Nanobody variants against a bacterial phosphoribosyl-AMP cyclohydrolase

Our target is a bacterial phosphoribosyl-AMP cyclohydrolase: MSKLNYNDKGLIPAIIQDIDTGEVLMLGYMNKESLRLTLSTGDAWFFSRSRQELWHKGETSGNFIKVVEIRKDCEDNSLLVKARPMGPVCHTGNRNCFFQTLDGDD

Our starting binder is a nanobody, numbered sequentially rather than by an antibody scheme: QLQLVESGGGLVQAGGSLRLSCTASGSTYWMGWFRQGPGKEREFVASIFWRSGNTYYADSVKGRFTISRDNAKNTLYLQMNSLKSEDTAVYYCAANTLETGLTGQDHWGKGTRVTVSS

A model of the two together, with the target as the first chain:
Amino acid sequence: MSKLNYNDKGLIPAIIQDIDTGEVLMLGYMNKESLRLTLSTGDAWFFSRSRQELWHKGETSGNFIKVVEIRKDCEDNSLLVKARPMGPVCHTGNRNCFFQTLDGDD
Amino acid sequence: QLQLVESGGGLVQAGGSLRLSCTASGSTYWMGWFRQGPGKEREFVASIFWRSGNTYYADSVKGRFTISRDNAKNTLYLQMNSLKSEDTAVYYCAANTLETGLTGQDHWGKGTRVTVSS
């Protein structure tokens, strides 16, 4: 079915992009099972590296990420998930997880 | 409120074919077919991402079943070929909408029965 290059931990990075605005919302990781759940439910499922378990984004908050389309990059190393978030994506309450600027003078 | 109406179920002999339909009353972004056989848990059959047309199949039906859609009729199809007795089940249409939802399958049809006889 898919030619995907998972890393040494069995994970592939997935960029979540707002289908309507083009905004990059977050980067998460998927294993084979979380991708299977994503494809069979239409909701974004991830693998939580910190908890070492499957993660149904939005299960506790109601802020699910509804998947509209999935693309892979040209070398099969990563996924682009075009989706509509049902609310703020970041646990901080921010719309996306990329709200801070990298400062080179730390 | 999204409504899903399945049709096309019936009795068919093993090796035969059947096409299921599911008409949706409104816009969807992901739709799928699930089935529940006698004494079994409901299982995933096939899904389609409506906008792109990309499809995904359970291993047990790959190569025999084809999911498709007709945008003009707002209708999802499941073409089932080379049917086996283990395909006997009630087949459910499911959809994920962009309205308030707690899970990935917020809307379900009432199902259509497929019986495969030997």

Every structure and outcome here comes from computation, and none from an assay.

1. We begin with G101L, at a binder glycine that makes no steady contact with the target. The complex is predicted to be far looser than with the parent, our starting design. The variant has no reliable placement on the target, perhaps because this loop needs glycine's small size or backbone freedom.

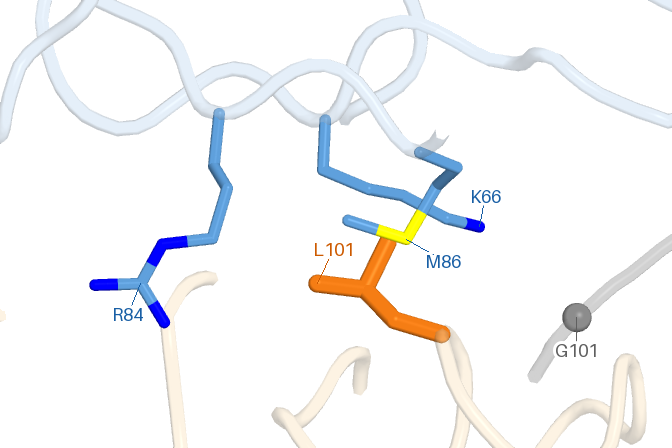
G101L is laid onto the parent's pose, with the old residue gray, the new side chain orange, and target Lys66, Arg84 and Met86 blue. The close-ups each come from a single predicted structure, whose polar contacts are dashed; a bond that most other predictions lack is treated as absent in the text.

2. Y56Q replaces a binder tyrosine that rests against target Met1, Arg36 and Leu39. With glutamine in place, the binder is predicted to fall far short of the parent. No dependable binding arrangement emerges. A slim, polar amide probably cannot cover these side chains as the ring does.

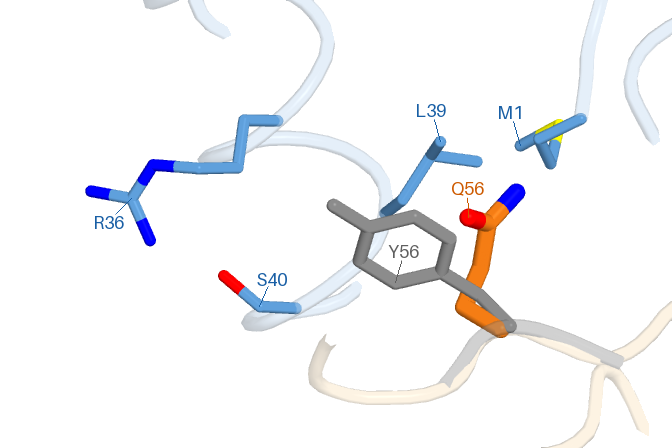
Y56Q is overlaid on the parent's pose beside target Met1, Arg36, Leu39 and Ser40.

3. L102F puts a ring where the binder's leucine just brushes target Phe64. The modelled grip stays about the same, so we keep leucine. Phe102 hydrogen-bonds to target Lys66 through its backbone, which suggests that the ring itself adds little.

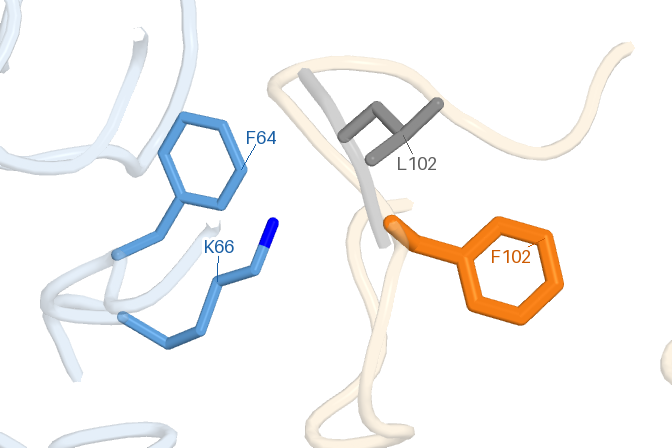
L102F is shown with target Phe64 and Lys66.

4. F49V shrinks a binder side chain that sits against target Leu39, Val67 and Val68. The predicted complex is much looser, and the variant cannot be placed with confidence. Valine is still hydrophobic, but probably too short to span this nonpolar patch between helix and strand.

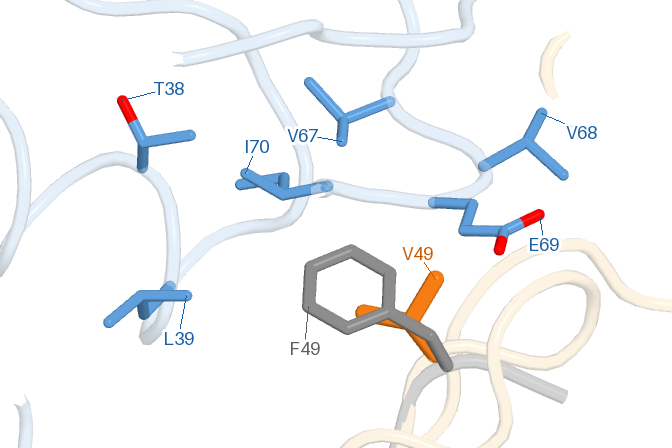
F49V is laid onto the parent's pose near target Leu39, Val67, Val68 and Ile70.

5. Y29R exchanges a binder tyrosine lying on target Val68 for arginine. This binder is expected to underperform the parent by a wide margin. Its position is uncertain, but a positive charge plausibly fits poorly on a valine with target Lys66 and Arg84 nearby.

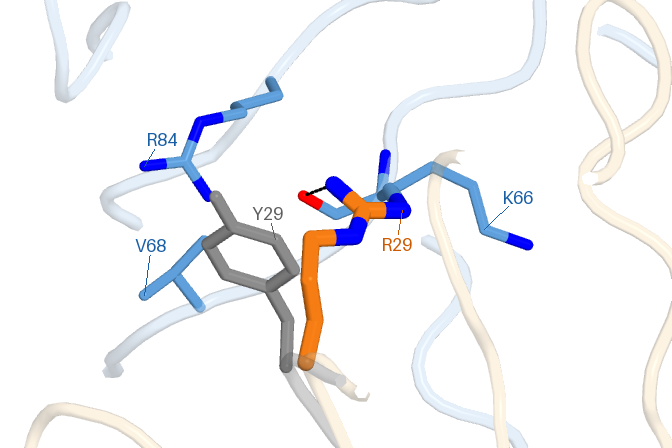
Y29R appears with target Lys66, Val68 and Arg84.

6. Y56D puts an acid in place of the binder ring that covers target Met1, Arg36 and Leu39. The computed grip loosens sharply, leaving no trustworthy pose. You might imagine aspartate pairing with Arg36, but, as with glutamine, the loss of broad packing seems to matter more.

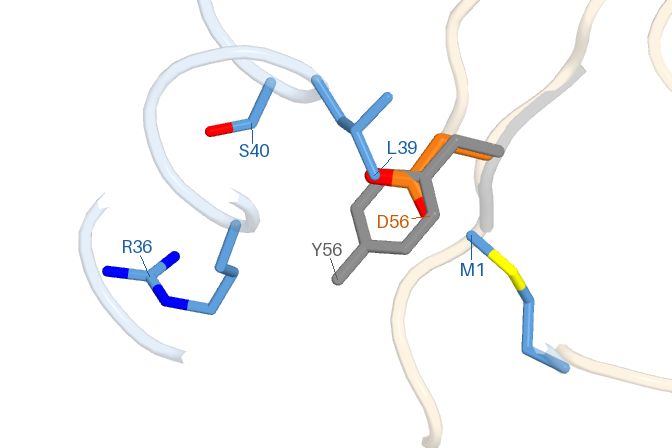
Y56D is overlaid on the parent's pose with target Met1, Arg36, Leu39 and Ser40.

7. T97S removes a methyl group from a binder threonine that only grazes target Lys66. The complex is predicted to be far tighter, and this variant becomes the parent. Serine also just grazes Lys66, so the contacts do not explain the gain. A smaller residue may let the loop settle more easily.

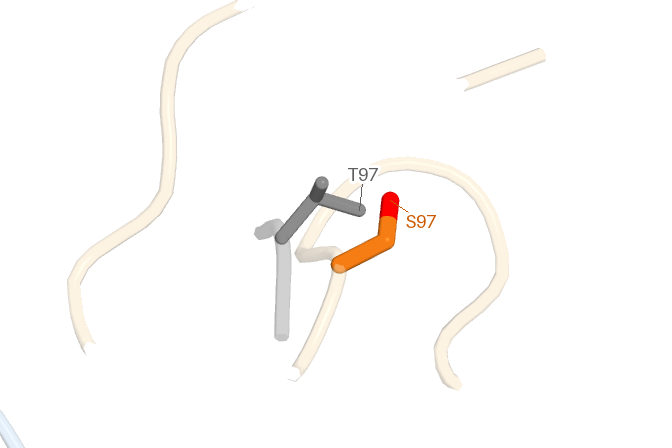
T97S is shown with no target residue close enough to draw.

8. L102G strips away a binder side chain that, in this parent, lightly touches target Gly62 and Phe64. The variant roughly matches the parent in predicted binding, and leucine stays. Like phenylalanine, glycine makes a backbone hydrogen bond to target Lys66, so side-chain size seems unimportant here.

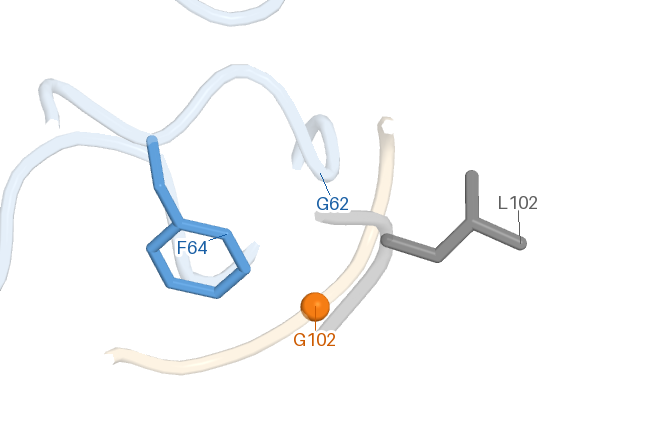
L102G appears beside target Gly62 and Phe64.

9. F49G removes the binder ring now seated on target Leu39, Val67 and Ile70. The modelled grip weakens greatly, and no clear pose remains. Glycine presumably leaves this hydrophobic patch uncovered, and may also destabilize the binder's own strand.

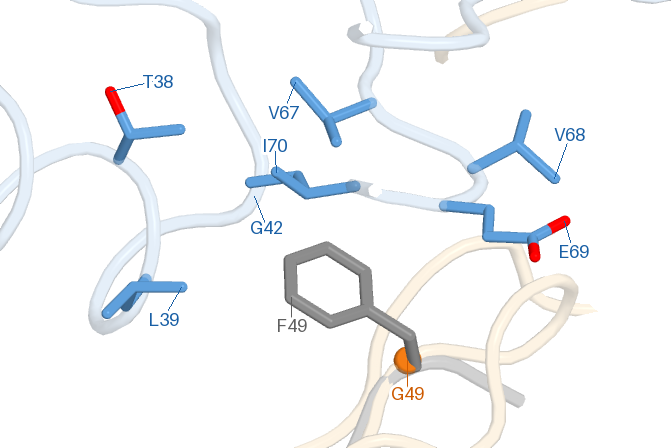
F49G is laid onto the parent's pose among target Leu39, Val67, Val68 and Ile70.

10. R51K changes a binder arginine that leans on target Val68, while keeping its charge. The computed complex is far looser. Lysine finds no lasting contact, and elsewhere binder Asp106 comes close to target Asp43. Lost packing and repulsion between the acids may both contribute.

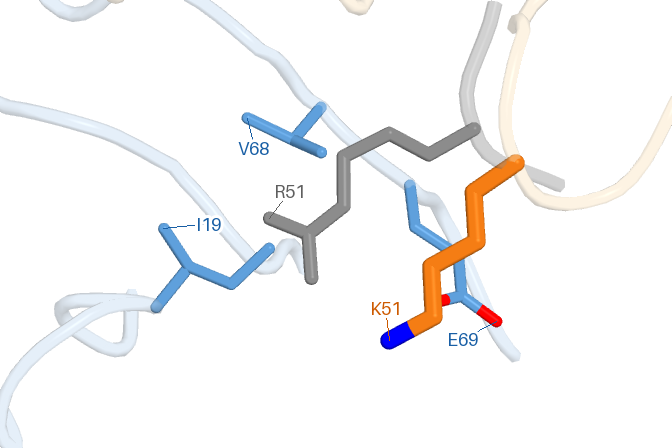
R51K is shown with target Ile19, Val68 and Glu69.

11. G101F adds a ring to the binder glycine, which now skims target Gly62, Phe64 and Met86. With it in place, the binder is predicted to trail the parent badly. As with leucine, there is no reliable pose, suggesting that the loop cannot accommodate bulk here, even with hydrophobic partners nearby.

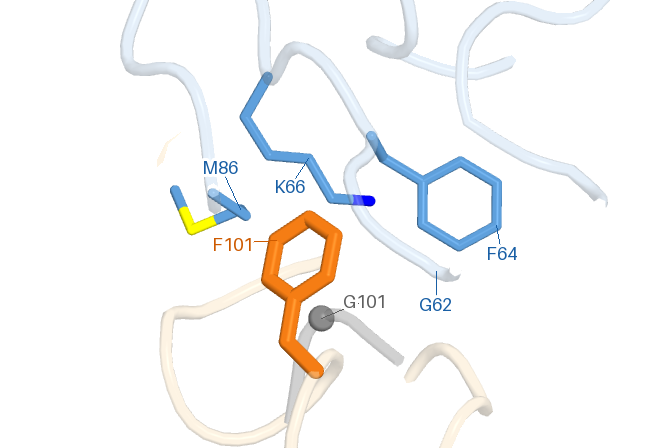
G101F appears with target Gly62, Phe64, Lys66 and Met86.

12. S97R puts a long, charged side chain where the binder's serine scarcely reaches target Lys66. The predicted grip loosens greatly. Arginine makes no steady target contact, and the binder shifts position. Taken with threonine and serine, this suggests that a small residue best supports the loop's shape.

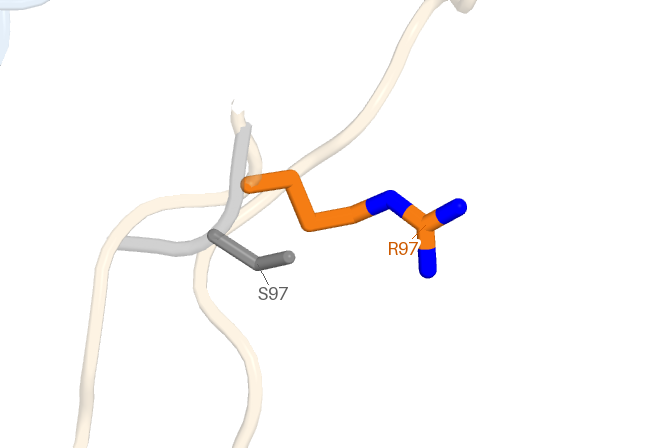
S97R is shown without target residues, none being near enough to draw.

13. Y29R returns, now in the parent carrying Ser97, where binder Tyr29 lies against target Val68 and Arg84 and hydrogen-bonds to the latter. The complex is again predicted to be far looser, with no convincing pose. Trading a partner of Arg84 for a like charge is a plausible cause.

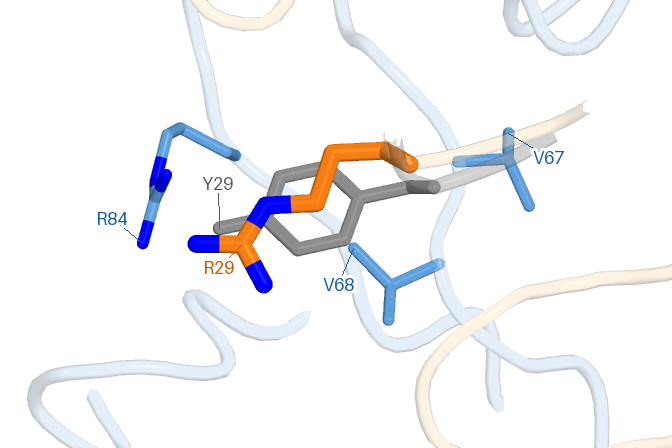
Y29R is shown beside target Val67, Val68 and Arg84.

14. Y29V replaces that same binder tyrosine, with its contacts to target Val68 and Arg84, by a small branched residue. The variant is predicted to outbind the parent, and we carry it forward. Valine keeps the Val68 contact and gives up Arg84. Apparently a compact nonpolar fit is worth more here than the hydrogen bond.

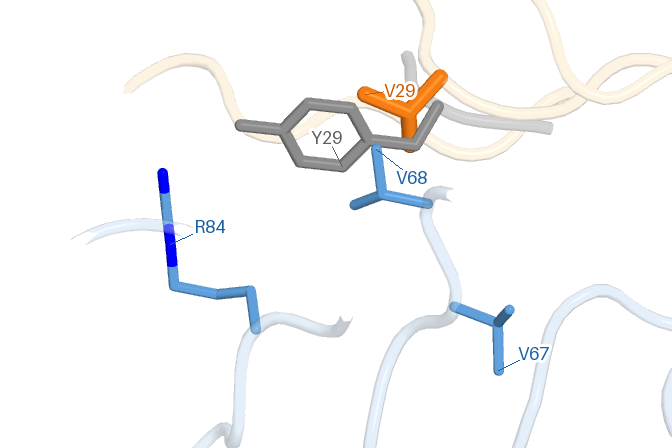
Y29V appears with target Val67, Val68 and Arg84.

15. F49I swaps the binder ring on target Leu39, Val67 and Ile70 for isoleucine. The computed grip slackens drastically, and the binder's placement becomes uncertain. Alongside valine and glycine, this suggests that the patch needs phenylalanine's reach and flat face as well as its hydrophobicity.

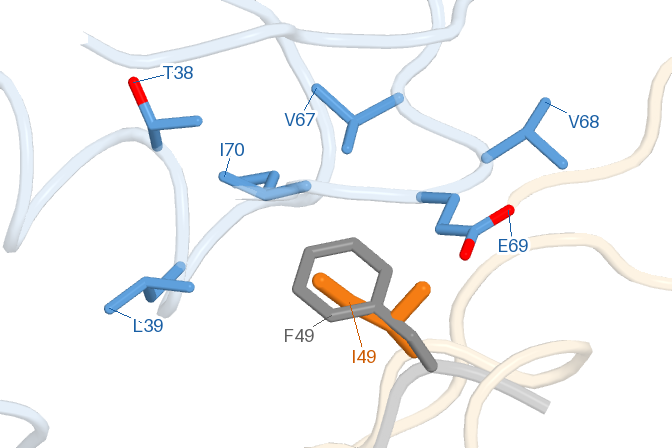
F49I is shown among target Leu39, Val67, Val68 and Ile70.

16. N54S shortens a binder asparagine in glancing contact with target Ile70. The predicted complex is tighter, and we keep the mutation. Serine has no steady target contact, while binder Thr103, in another loop, now rests on target Met86. The benefit may therefore be indirect, through a small adjustment in how the binder sits.

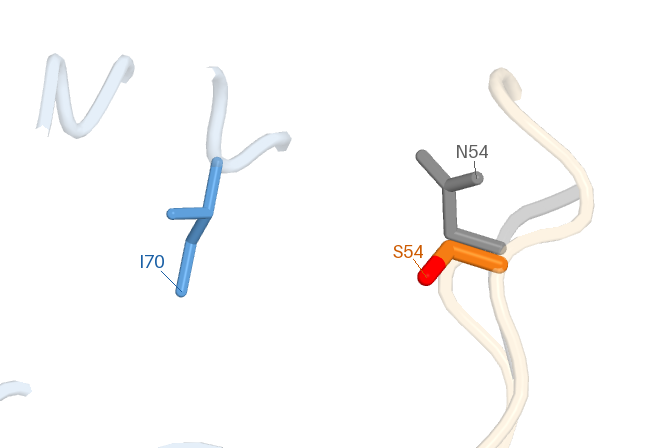
N54S appears beside target Ile70.

The best design overall carries Y29V+N54S+T97S and is predicted to bind far better than the start: QLQLVESGGGLVQAGGSLRLSCTASGSTVWMGWFRQGPGKEREFVASIFWRSGSTYYADSVKGRFTISRDNAKNTLYLQMNSLKSEDTAVYYCAANSLETGLTGQDHWGKGTRVTVSS

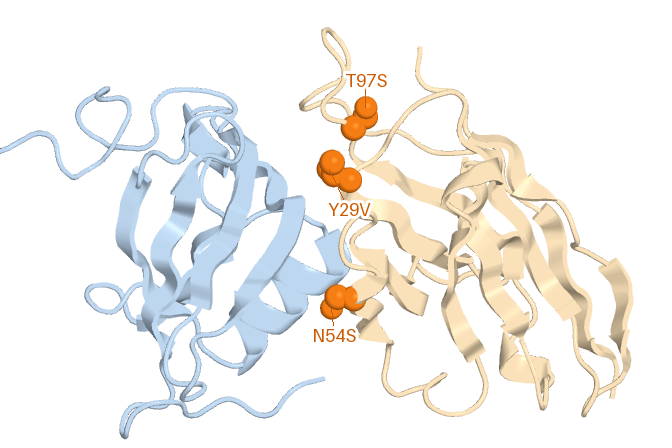
The whole final complex shows the target in pale blue and the binder in pale orange, with side chains that differ from the start as orange spheres.

So what does this target want? The predictions favor aromatic rings at two binder positions: Phe49 across target Leu39, Val67, Val68 and Ile70, and Tyr56 against target Met1, Arg36 and Leu39. Around target Val68, they favor a compact, nonpolar valine at binder position 29 and arginine over lysine at 51.

Other contacts complete the modelled interface, though no variant tests them. Binder Trp30 and Ser47 hydrogen-bond to the backbone of target Leu39, and binder Trp30 and Phe44 cover target Ser40. Binder Ser52, Leu98 and Thr103 meet target Glu69, Arg84 and Met86, respectively.

Where the binder hardly touches the target, the predictions mostly favor small residues: serine at 54 and 97, and glycine at 101. Position 102 tolerates both large and small. They argue against replacing the rings at 49 and 56 with smaller side chains, putting arginine at 29 or 97, or adding bulk at 101.